# Editing an antibody against a restriction alleviation protein

An isoleucine sits in a loop of the target, a restriction alleviation protein, with a cysteine close by on either side. The site around it also takes in strands, helical residues and several acidic side chains. The binder is an antibody Fv, numbered sequentially along each chain.

Target sequence: MTKLKPCPFCGNKEVILMSCAICDGYIYCDGCGFETKRYWDDLKDHKVVKSWQEKAIAAWNRRDGE

Starting design: VH: QVQLVQSGAEVKKPGSSVKVSCKASGGTIRYNAVSWVRQAPGQGLEWMGWIRPIYGTTNYAQKFQGRVIITADESSNTAYMELNSLKSEDTAVYYCAKGREEEIEPGTKIYTNLLAIWGQGTMVTVSS VL: DIVLTQTPLSLPVSLGDQASISCRSSQSVDDSNDLYAIHWYLQKPGQSPKLLIYKVSNRFSGVPDRFSGSGSGTDFTLKISRVEAEDLGVYFCSQYSYDDRVTFGAGTKLELK

Folding the sequences together gives this model.
Amino acid sequence: MTKLKPCPFCGNKEVILMSCAICDGYIYCDGCGFETKRYWDDLKDHKVVKSWQEKAIAAWNRRDGE
Amino acid sequence: QVQLVQSGAEVKKPGSSVKVSCKASGGTIRYNAVSWVRQAPGQGLEWMGWIRPIYGTTNYAQKFQGRVIITADESSNTAYMELNSLKSEDTAVYYCAKGREEEIEPGTKIYTNLLAIWGQGTMVTVSS
Amino acid sequence: DIVLTQTPLSLPVSLGDQASISCRSSQSVDDSNDLYAIHWYLQKPGQSPKLLIYKVSNRFSGVPDRFSGSGSGTDFTLKISRVEAEDLGVYFCSQYSYDDRVTFGAGTKLELK
Repeated sequence: MTKLKPCPFCGNKEVILMSCAICDGYIYCDGCGFETKRYWDDLKDHKVVKSWQEKAIAAWNRRDGE
Repeated sequence: QVQLVQSGAEVKKPGSSVKVSCKASGGTIRYNAVSWVRQAPGQGLEWMGWIRPIYGTTNYAQKFQGRVIITADESSNTAYMELNSLKSEDTAVYYCAKGREEEIEPGTKIYTNLLAIWGQGTMVTVSS
Repeated sequence: DIVLTQTPLSLPVSLGDQASISCRSSQSVDDSNDLYAIHWYLQKPGQSPKLLIYKVSNRFSGVPDRFSGSGSGTDFTLKISRVEAEDLGVYFCSQYSYDDRVTFGAGTKLELK
């Protein structure tokens, strides 16, 4: 998995993944309190084909509007 | 190594309240939900609710809604569970439990809410 | 609320037996999203519960490979390939619901014959 970039709003380097304990979670910035939407695992035949972590990290690292 | 240490056993009368503490050491309670789970003698596990200290938000099992108050104090790294209007059927061991911090990549931390870390339990006996 | 039904409630074994414990969820898995996963805990006599298996089949740190989990939809199974004395106790399945509430099964007591 790719490393998380710093927060685009406050520059904080310590951003974290917050699991909701099952098949979902989000990214949280402890510097400014920004949080993403919840991301869910993509499943096929009851198997994870794309993790919520992969989806969240990809969206976080994409700097649209820069 | 994160540990959860709970307050000592209590004997209570019907109609009273109890407040059990759960102090973490070796890690913070800030990010993970802290759950409370009870077990009556010879019975199974019954989830009561959780608090997510970073937001101050709670989620309670419907059975305990209106009787349970779960709080957290980040400065003392301690979560609390208060159960009001006690009855004899509230006699149980009360556990706190939380998830742990993991590192999925260098510098990338994940905080899970699986109940991986459990306190030692607190016996609460309700009798007249 | 989701109900988890464990069978059997008591499982007498001899050391070295294979053991199999079932957990059935009252709620069907959503065809578009599998929103919960079953976790397994072991509570040895006089101890706090300990996490054994998470998200159906993943062994928690330090859990021997004789423990395995499987299942999908509403039907889940914990297997122990060769029961040892340290495996005796009560096994609970558990899950988070869609609204982040936790449910436990009633437990299965693994005990010597």

All structures and outcomes here come from computation, and none has been measured. Each variant is built from and compared with the reference, meaning the best design so far.

## Light-chain S97D

The S97D variant's predicted grip on the target is about as tight as before. Neither serine nor aspartate makes a lasting target contact from this CDR-L3 position, which probably explains why the added charge matters little. The starting design remains the reference.

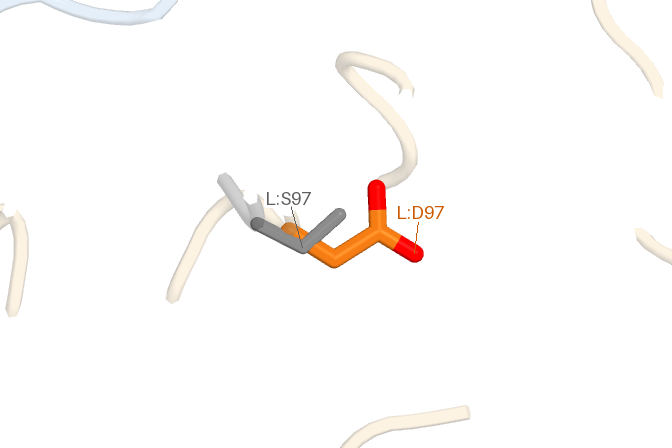
Light-chain S97D has no target residue near enough to draw; close-ups show old side chains in gray, new ones in orange and target residues in blue. Throughout, dashed lines are the polar contacts of just the one model drawn; only those that persist from model to model count as bonds in the text.

## Heavy-chain Y111G with light-chain N33Y

Should Y111G/N33Y be adopted, the target is expected to be held far more weakly. Heavy-chain Tyr111, in CDR-H3, lies against target Ile16 and Met18 while its backbone pairs with target Leu17 and Ser19. Light-chain Asn33 only grazes target Trp40.

The variant cannot be placed reliably on the target. Glycine may cost both the ring's packing and the stiffness that supports strand pairing, though the edits are not separated. Both are dropped.

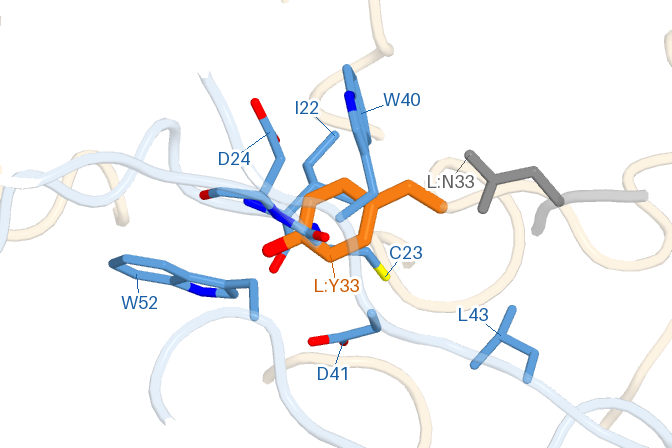
Light-chain N33Y, laid onto the reference pose, with target residues including Trp40, Asp41 and Leu43.

## Heavy-chain I54K/T108I

The computed verdict on I54K/T108I is reduced binding. In the reference, heavy-chain Ile54 rests on target Tyr28 and heavy-chain Thr108 on target Leu4. No dependable pose emerges for the variant. A charged lysine may be a poor substitute for isoleucine against that ring, but either edit could be responsible, and the pair is set aside.

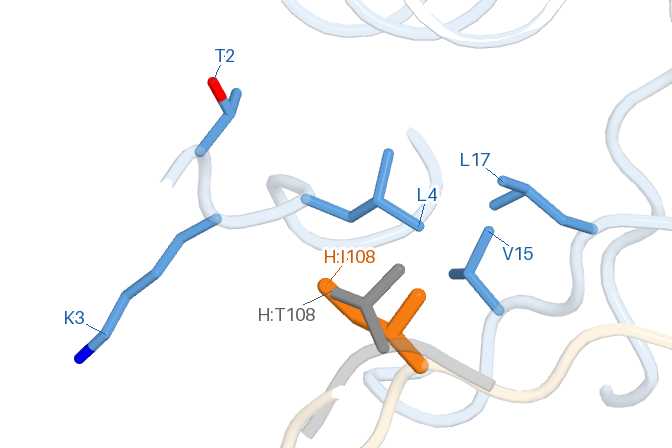
Heavy-chain T108I, with target residues including Thr2, Leu4 and Leu17.

## Heavy-chain Y31D

If Y31D is made, binding is predicted to be far poorer. Heavy-chain Tyr31, in CDR-H1, covers target Ile16 and Met18 and hydrogen-bonds to target Asp30. The variant's pose is uncertain, but aspartate presumably removes the hydrophobic cover and brings a negative charge near another. Tyrosine stays.

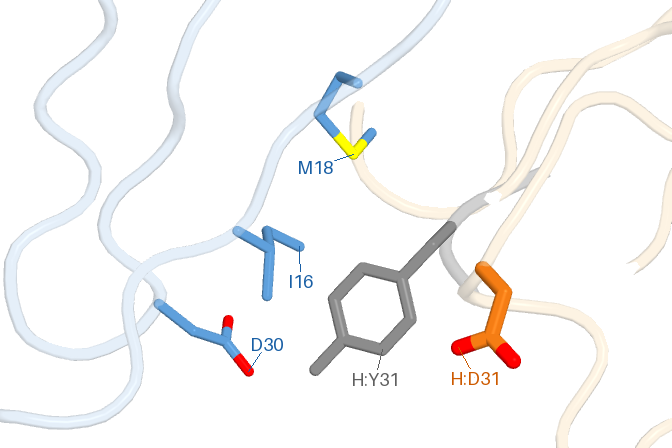
Heavy-chain Y31D, laid onto the reference pose, with target Ile16, Met18 and Asp30.

## Heavy-chain Y55F/N113L with light-chain D100F

Swapping in Y55F/N113L/D100F is expected to leave the antibody a weaker binder. Lacking a hydroxyl, heavy-chain Phe55 loses the hydrogen bonds to target Tyr26 and Glu35 and lies against Met18 and Tyr28. Heavy-chain Leu113 trades a hydrogen bond to the target's Ser19 backbone for packing. Light-chain Phe100 touches target Cys20 and Ala21 but gives up the salt bridge to Arg38.

Together, the new nonpolar contacts apparently fail to repay the polar ones lost. The reference is unchanged.

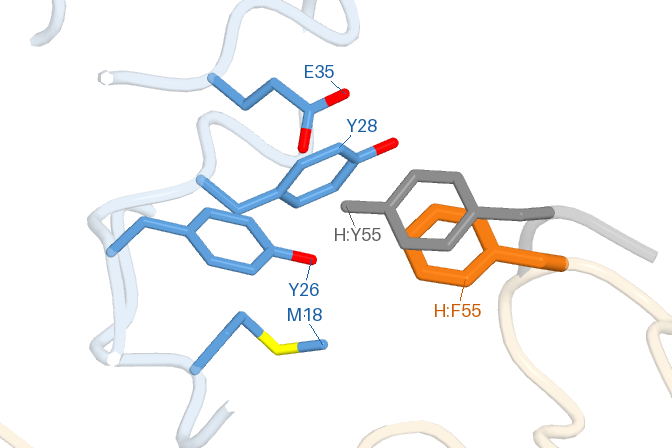
Heavy-chain Y55F, with target Met18, Tyr26, Tyr28 and Glu35.

## Heavy-chain E105P

The E105P variant's modelled grip is essentially no tighter or looser than before. Proline in CDR-H3 still touches target Met1 but loses glutamate's hydrogen bond to that residue's backbone. A bond to a potentially mobile chain end may be worth little. The edit is not kept.

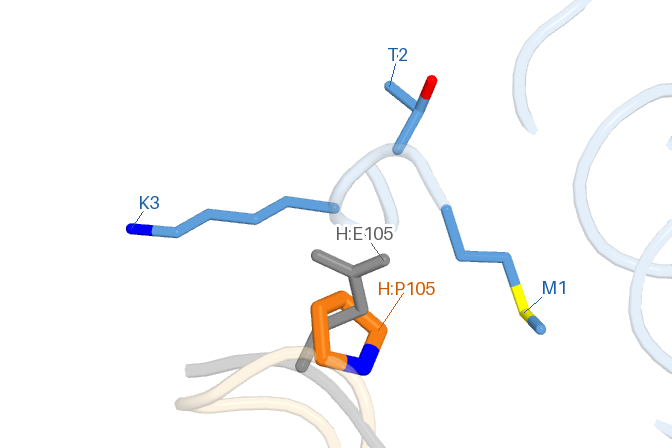
Heavy-chain E105P, with target Met1, Thr2 and Lys3.

## Heavy-chain Y55R/T108I

Should Y55R/T108I be adopted, the target is predicted to be held more tightly. Heavy-chain Arg55, in CDR-H2, gives up tyrosine's contacts with target Tyr26 and Tyr28, but forms a salt bridge with Glu35 and a hydrogen bond to the Gly33 backbone. Heavy-chain Ile108 reaches target Thr2 and Leu17 as well as Leu4.

Both charge pairing and broader hydrophobic contact plausibly help, and this variant becomes the reference. Since T108I appears here too, I54K looks the likelier cause of the earlier loss.

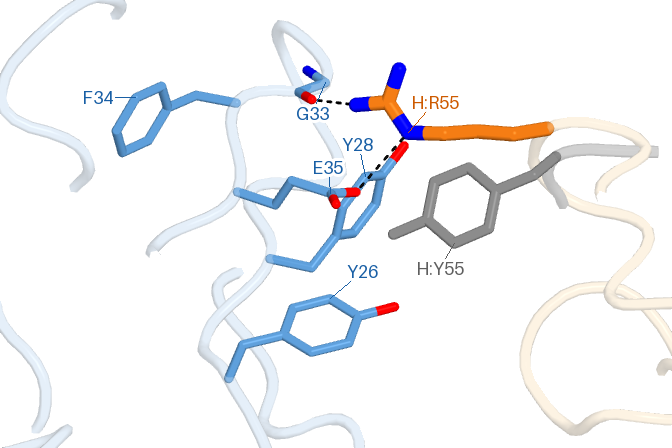
Heavy-chain Y55R, with target residues including Tyr28, Gly33 and Glu35.

## Heavy-chain R55L/L114K with light-chain N33D

The computed verdict on R55L/L114K/N33D is greatly reduced binding. Leucine cannot keep heavy-chain Arg55's salt bridge, and lysine puts a charge where heavy-chain Leu114 meets target Ile22. Light-chain Asn33 has only its glancing contact with target Trp40 to lose. Without a trustworthy pose, these remain possible explanations, and all three edits are discarded.

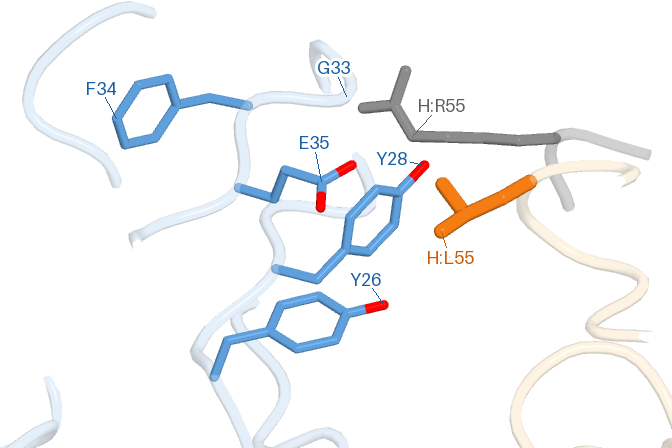
Heavy-chain R55L, with target residues including Tyr28, Gly33 and Glu35.

## Light-chain L35E/D100K

If L35E/D100K is made, binding is expected to be poorer. Light-chain Leu35 lies against target Cys23 and Trp40, while light-chain Asp100 pairs with target Arg38 despite sitting near the like-charged Asp24. Neither replacement holds a steady contact, so any relief of repulsion seems outweighed by lost packing and the broken salt bridge. Neither is kept.

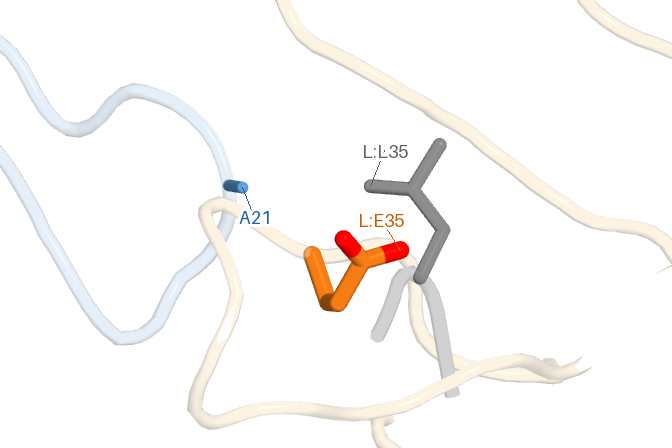
Light-chain L35E, with the old binder laid onto the new pose and target Ala21 drawn.

## Light-chain A37G

Swapping in A37G leaves a weaker predicted binder. Light-chain Ala37 only brushes target Ala21 and Cys23, and glycine makes no lasting contact. So small a contact hardly explains the loss, although glycine may loosen CDR-L1. Alanine stays.

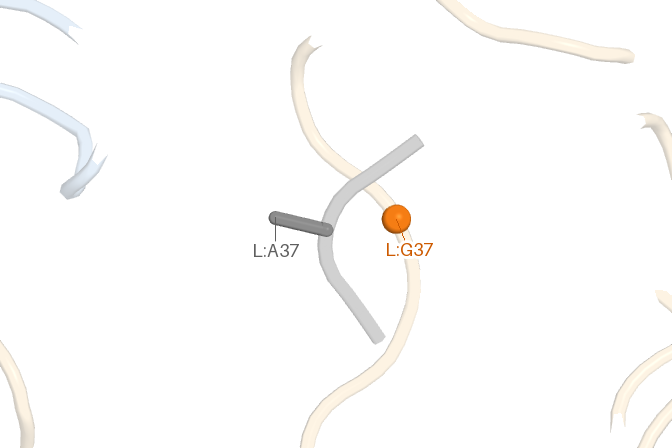
Light-chain A37G, with the old binder laid onto the new pose and no target residue near enough to draw.

## Heavy-chain Y31M/R52M with light-chain N33W

The Y31M/R52M/N33W variant's predicted grip is looser than before. Heavy-chain Met31 still touches target Ile16 but loses Met18 and Asp30. Heavy-chain Met52 exchanges a hydrogen bond to the target's Ser19 backbone for contact with Met18. Light-chain Trp33 reaches target His46, while light-chain Lys55 loses its salt bridge to target Asp41.

Lost polar contacts may again be the cost, though no single edit can be blamed. The reference stands.

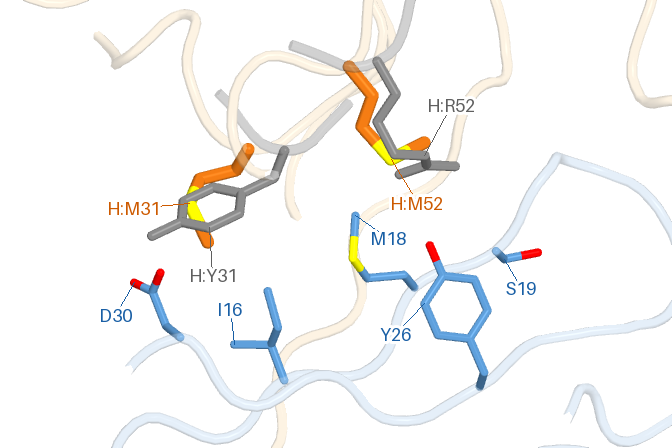
Heavy-chain Y31M/R52M, with target Ile16, Met18, Ser19, Tyr26 and Asp30.

## Light-chain H39I

Should H39I be adopted, the target is expected to be held more tightly. Both histidine and isoleucine touch target Ile22 from this CDR-L1 position, and light-chain Ala37 now joins in. An aliphatic side chain probably suits that hydrophobic partner better than a polar ring does. H39I enters the reference.

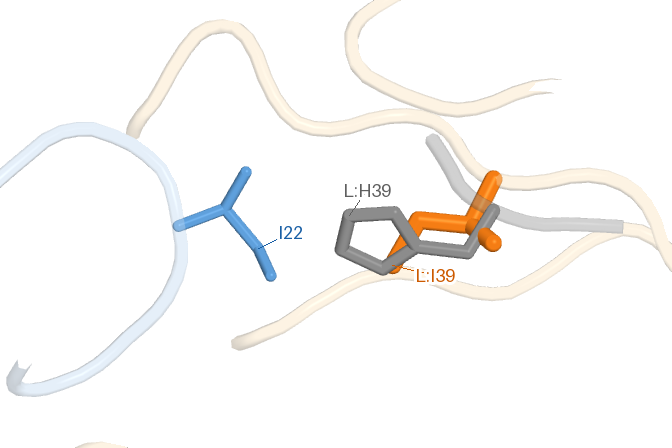
Light-chain H39I, with target Ile22.

## Heavy-chain R30K/I104L with light-chain I38P

The computed verdict on R30K/I104L/I38P is improved binding. Heavy-chain Lys30 preserves the salt bridge to target Asp30, and heavy-chain Leu104 preserves contact with target Gln53. Light-chain position 38 has no stable target contact before or after. The contacts do not explain the gain, though proline might steady its loop. All three edits are carried forward.

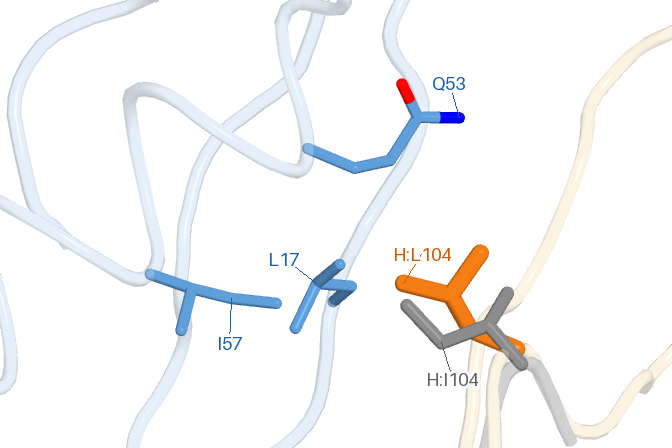
Heavy-chain I104L, with target Leu17, Gln53 and Ile57.

## Heavy-chain P53A/T57A/L114K

If P53A/T57A/L114K is made, binding is predicted to be far poorer. Heavy-chain positions 53 and 57 make no lasting target contact in either form, whereas heavy-chain Lys114 loses leucine's contact with target Ile22. That points toward L114K, although the alanines could reshape CDR-H2. None is kept.

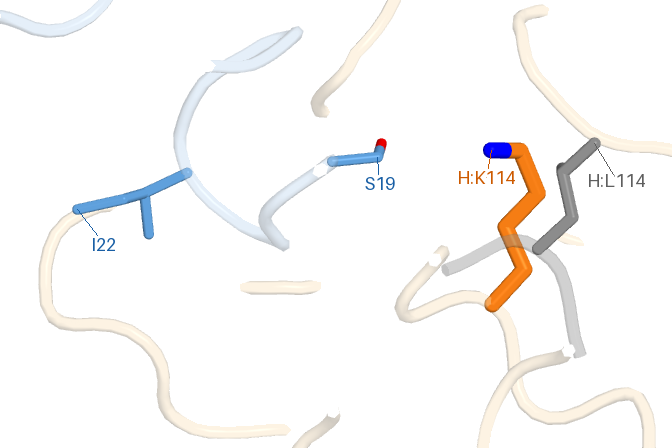
Heavy-chain L114K, with target Ser19 and Ile22.

## Heavy-chain L114K

Swapping in L114K alone leaves a far weaker predicted binder. The contact between this CDR-H3 position and target Ile22 disappears again, and lysine finds no steady partner. Burying a charge beside a hydrophobic residue is probably too costly. This edit could by itself account for both earlier losses that include it, so those say little about its companion edits. Leucine stays.

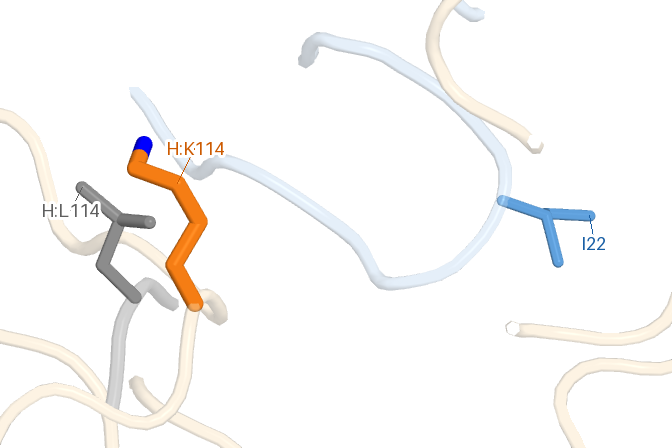
Heavy-chain L114K, with target Ile22.

## The final design and the target's preferences

The best design carries heavy-chain R30K/Y55R/I104L/T108I and light-chain I38P/H39I. It is predicted to bind far better than the start, with moderate confidence in the modelled interface.

Final sequence: VH: QVQLVQSGAEVKKPGSSVKVSCKASGGTIKYNAVSWVRQAPGQGLEWMGWIRPIRGTTNYAQKFQGRVIITADESSNTAYMELNSLKSEDTAVYYCAKGREEELEPGIKIYTNLLAIWGQGTMVTVSS VL: DIVLTQTPLSLPVSLGDQASISCRSSQSVDDSNDLYAPIWYLQKPGQSPKLLIYKVSNRFSGVPDRFSGSGSGTDFTLKISRVEAEDLGVYFCSQYSYDDRVTFGAGTKLELK

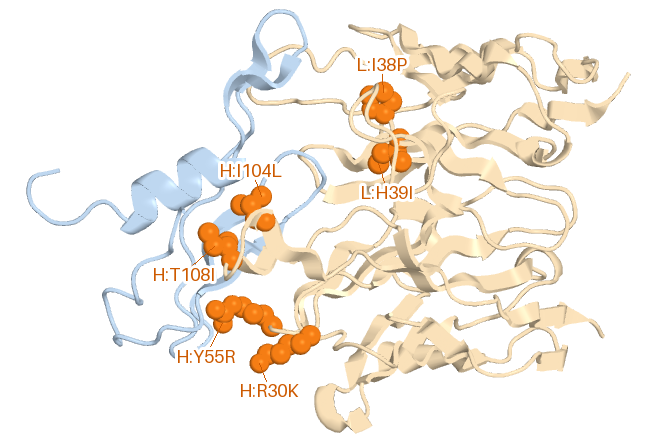
The whole final complex, with the target in pale blue, the binder in pale orange and side chains that differ from the start as orange spheres.

The predictions favor aliphatic side chains around target Ile22, supplied by heavy-chain Leu114 and light-chain Ile39. Along the target's Ile16 to Ser19 strand, they favor keeping heavy-chain Tyr31 and, on less direct evidence, Tyr111 with its backbone pairing. Heavy-chain Arg55 facing target Glu35 and heavy-chain Ile108 against target Leu4 are favored as a pair.

The best model also retains salt bridges from heavy-chain Lys30, light-chain Lys55 and light-chain Asp100 to target Asp30, Asp41 and Arg38, respectively. Heavy-chain Arg52 and Asn113 supply hydrogen bonds to the target's backbone.

The predictions most clearly disfavor lysine at heavy-chain 114 and aspartate at heavy-chain 31, where charge replaces hydrophobic contact. They also argue against glycine at light-chain 37, probably at heavy-chain 111 too, and against trading several polar contacts for nonpolar packing at once.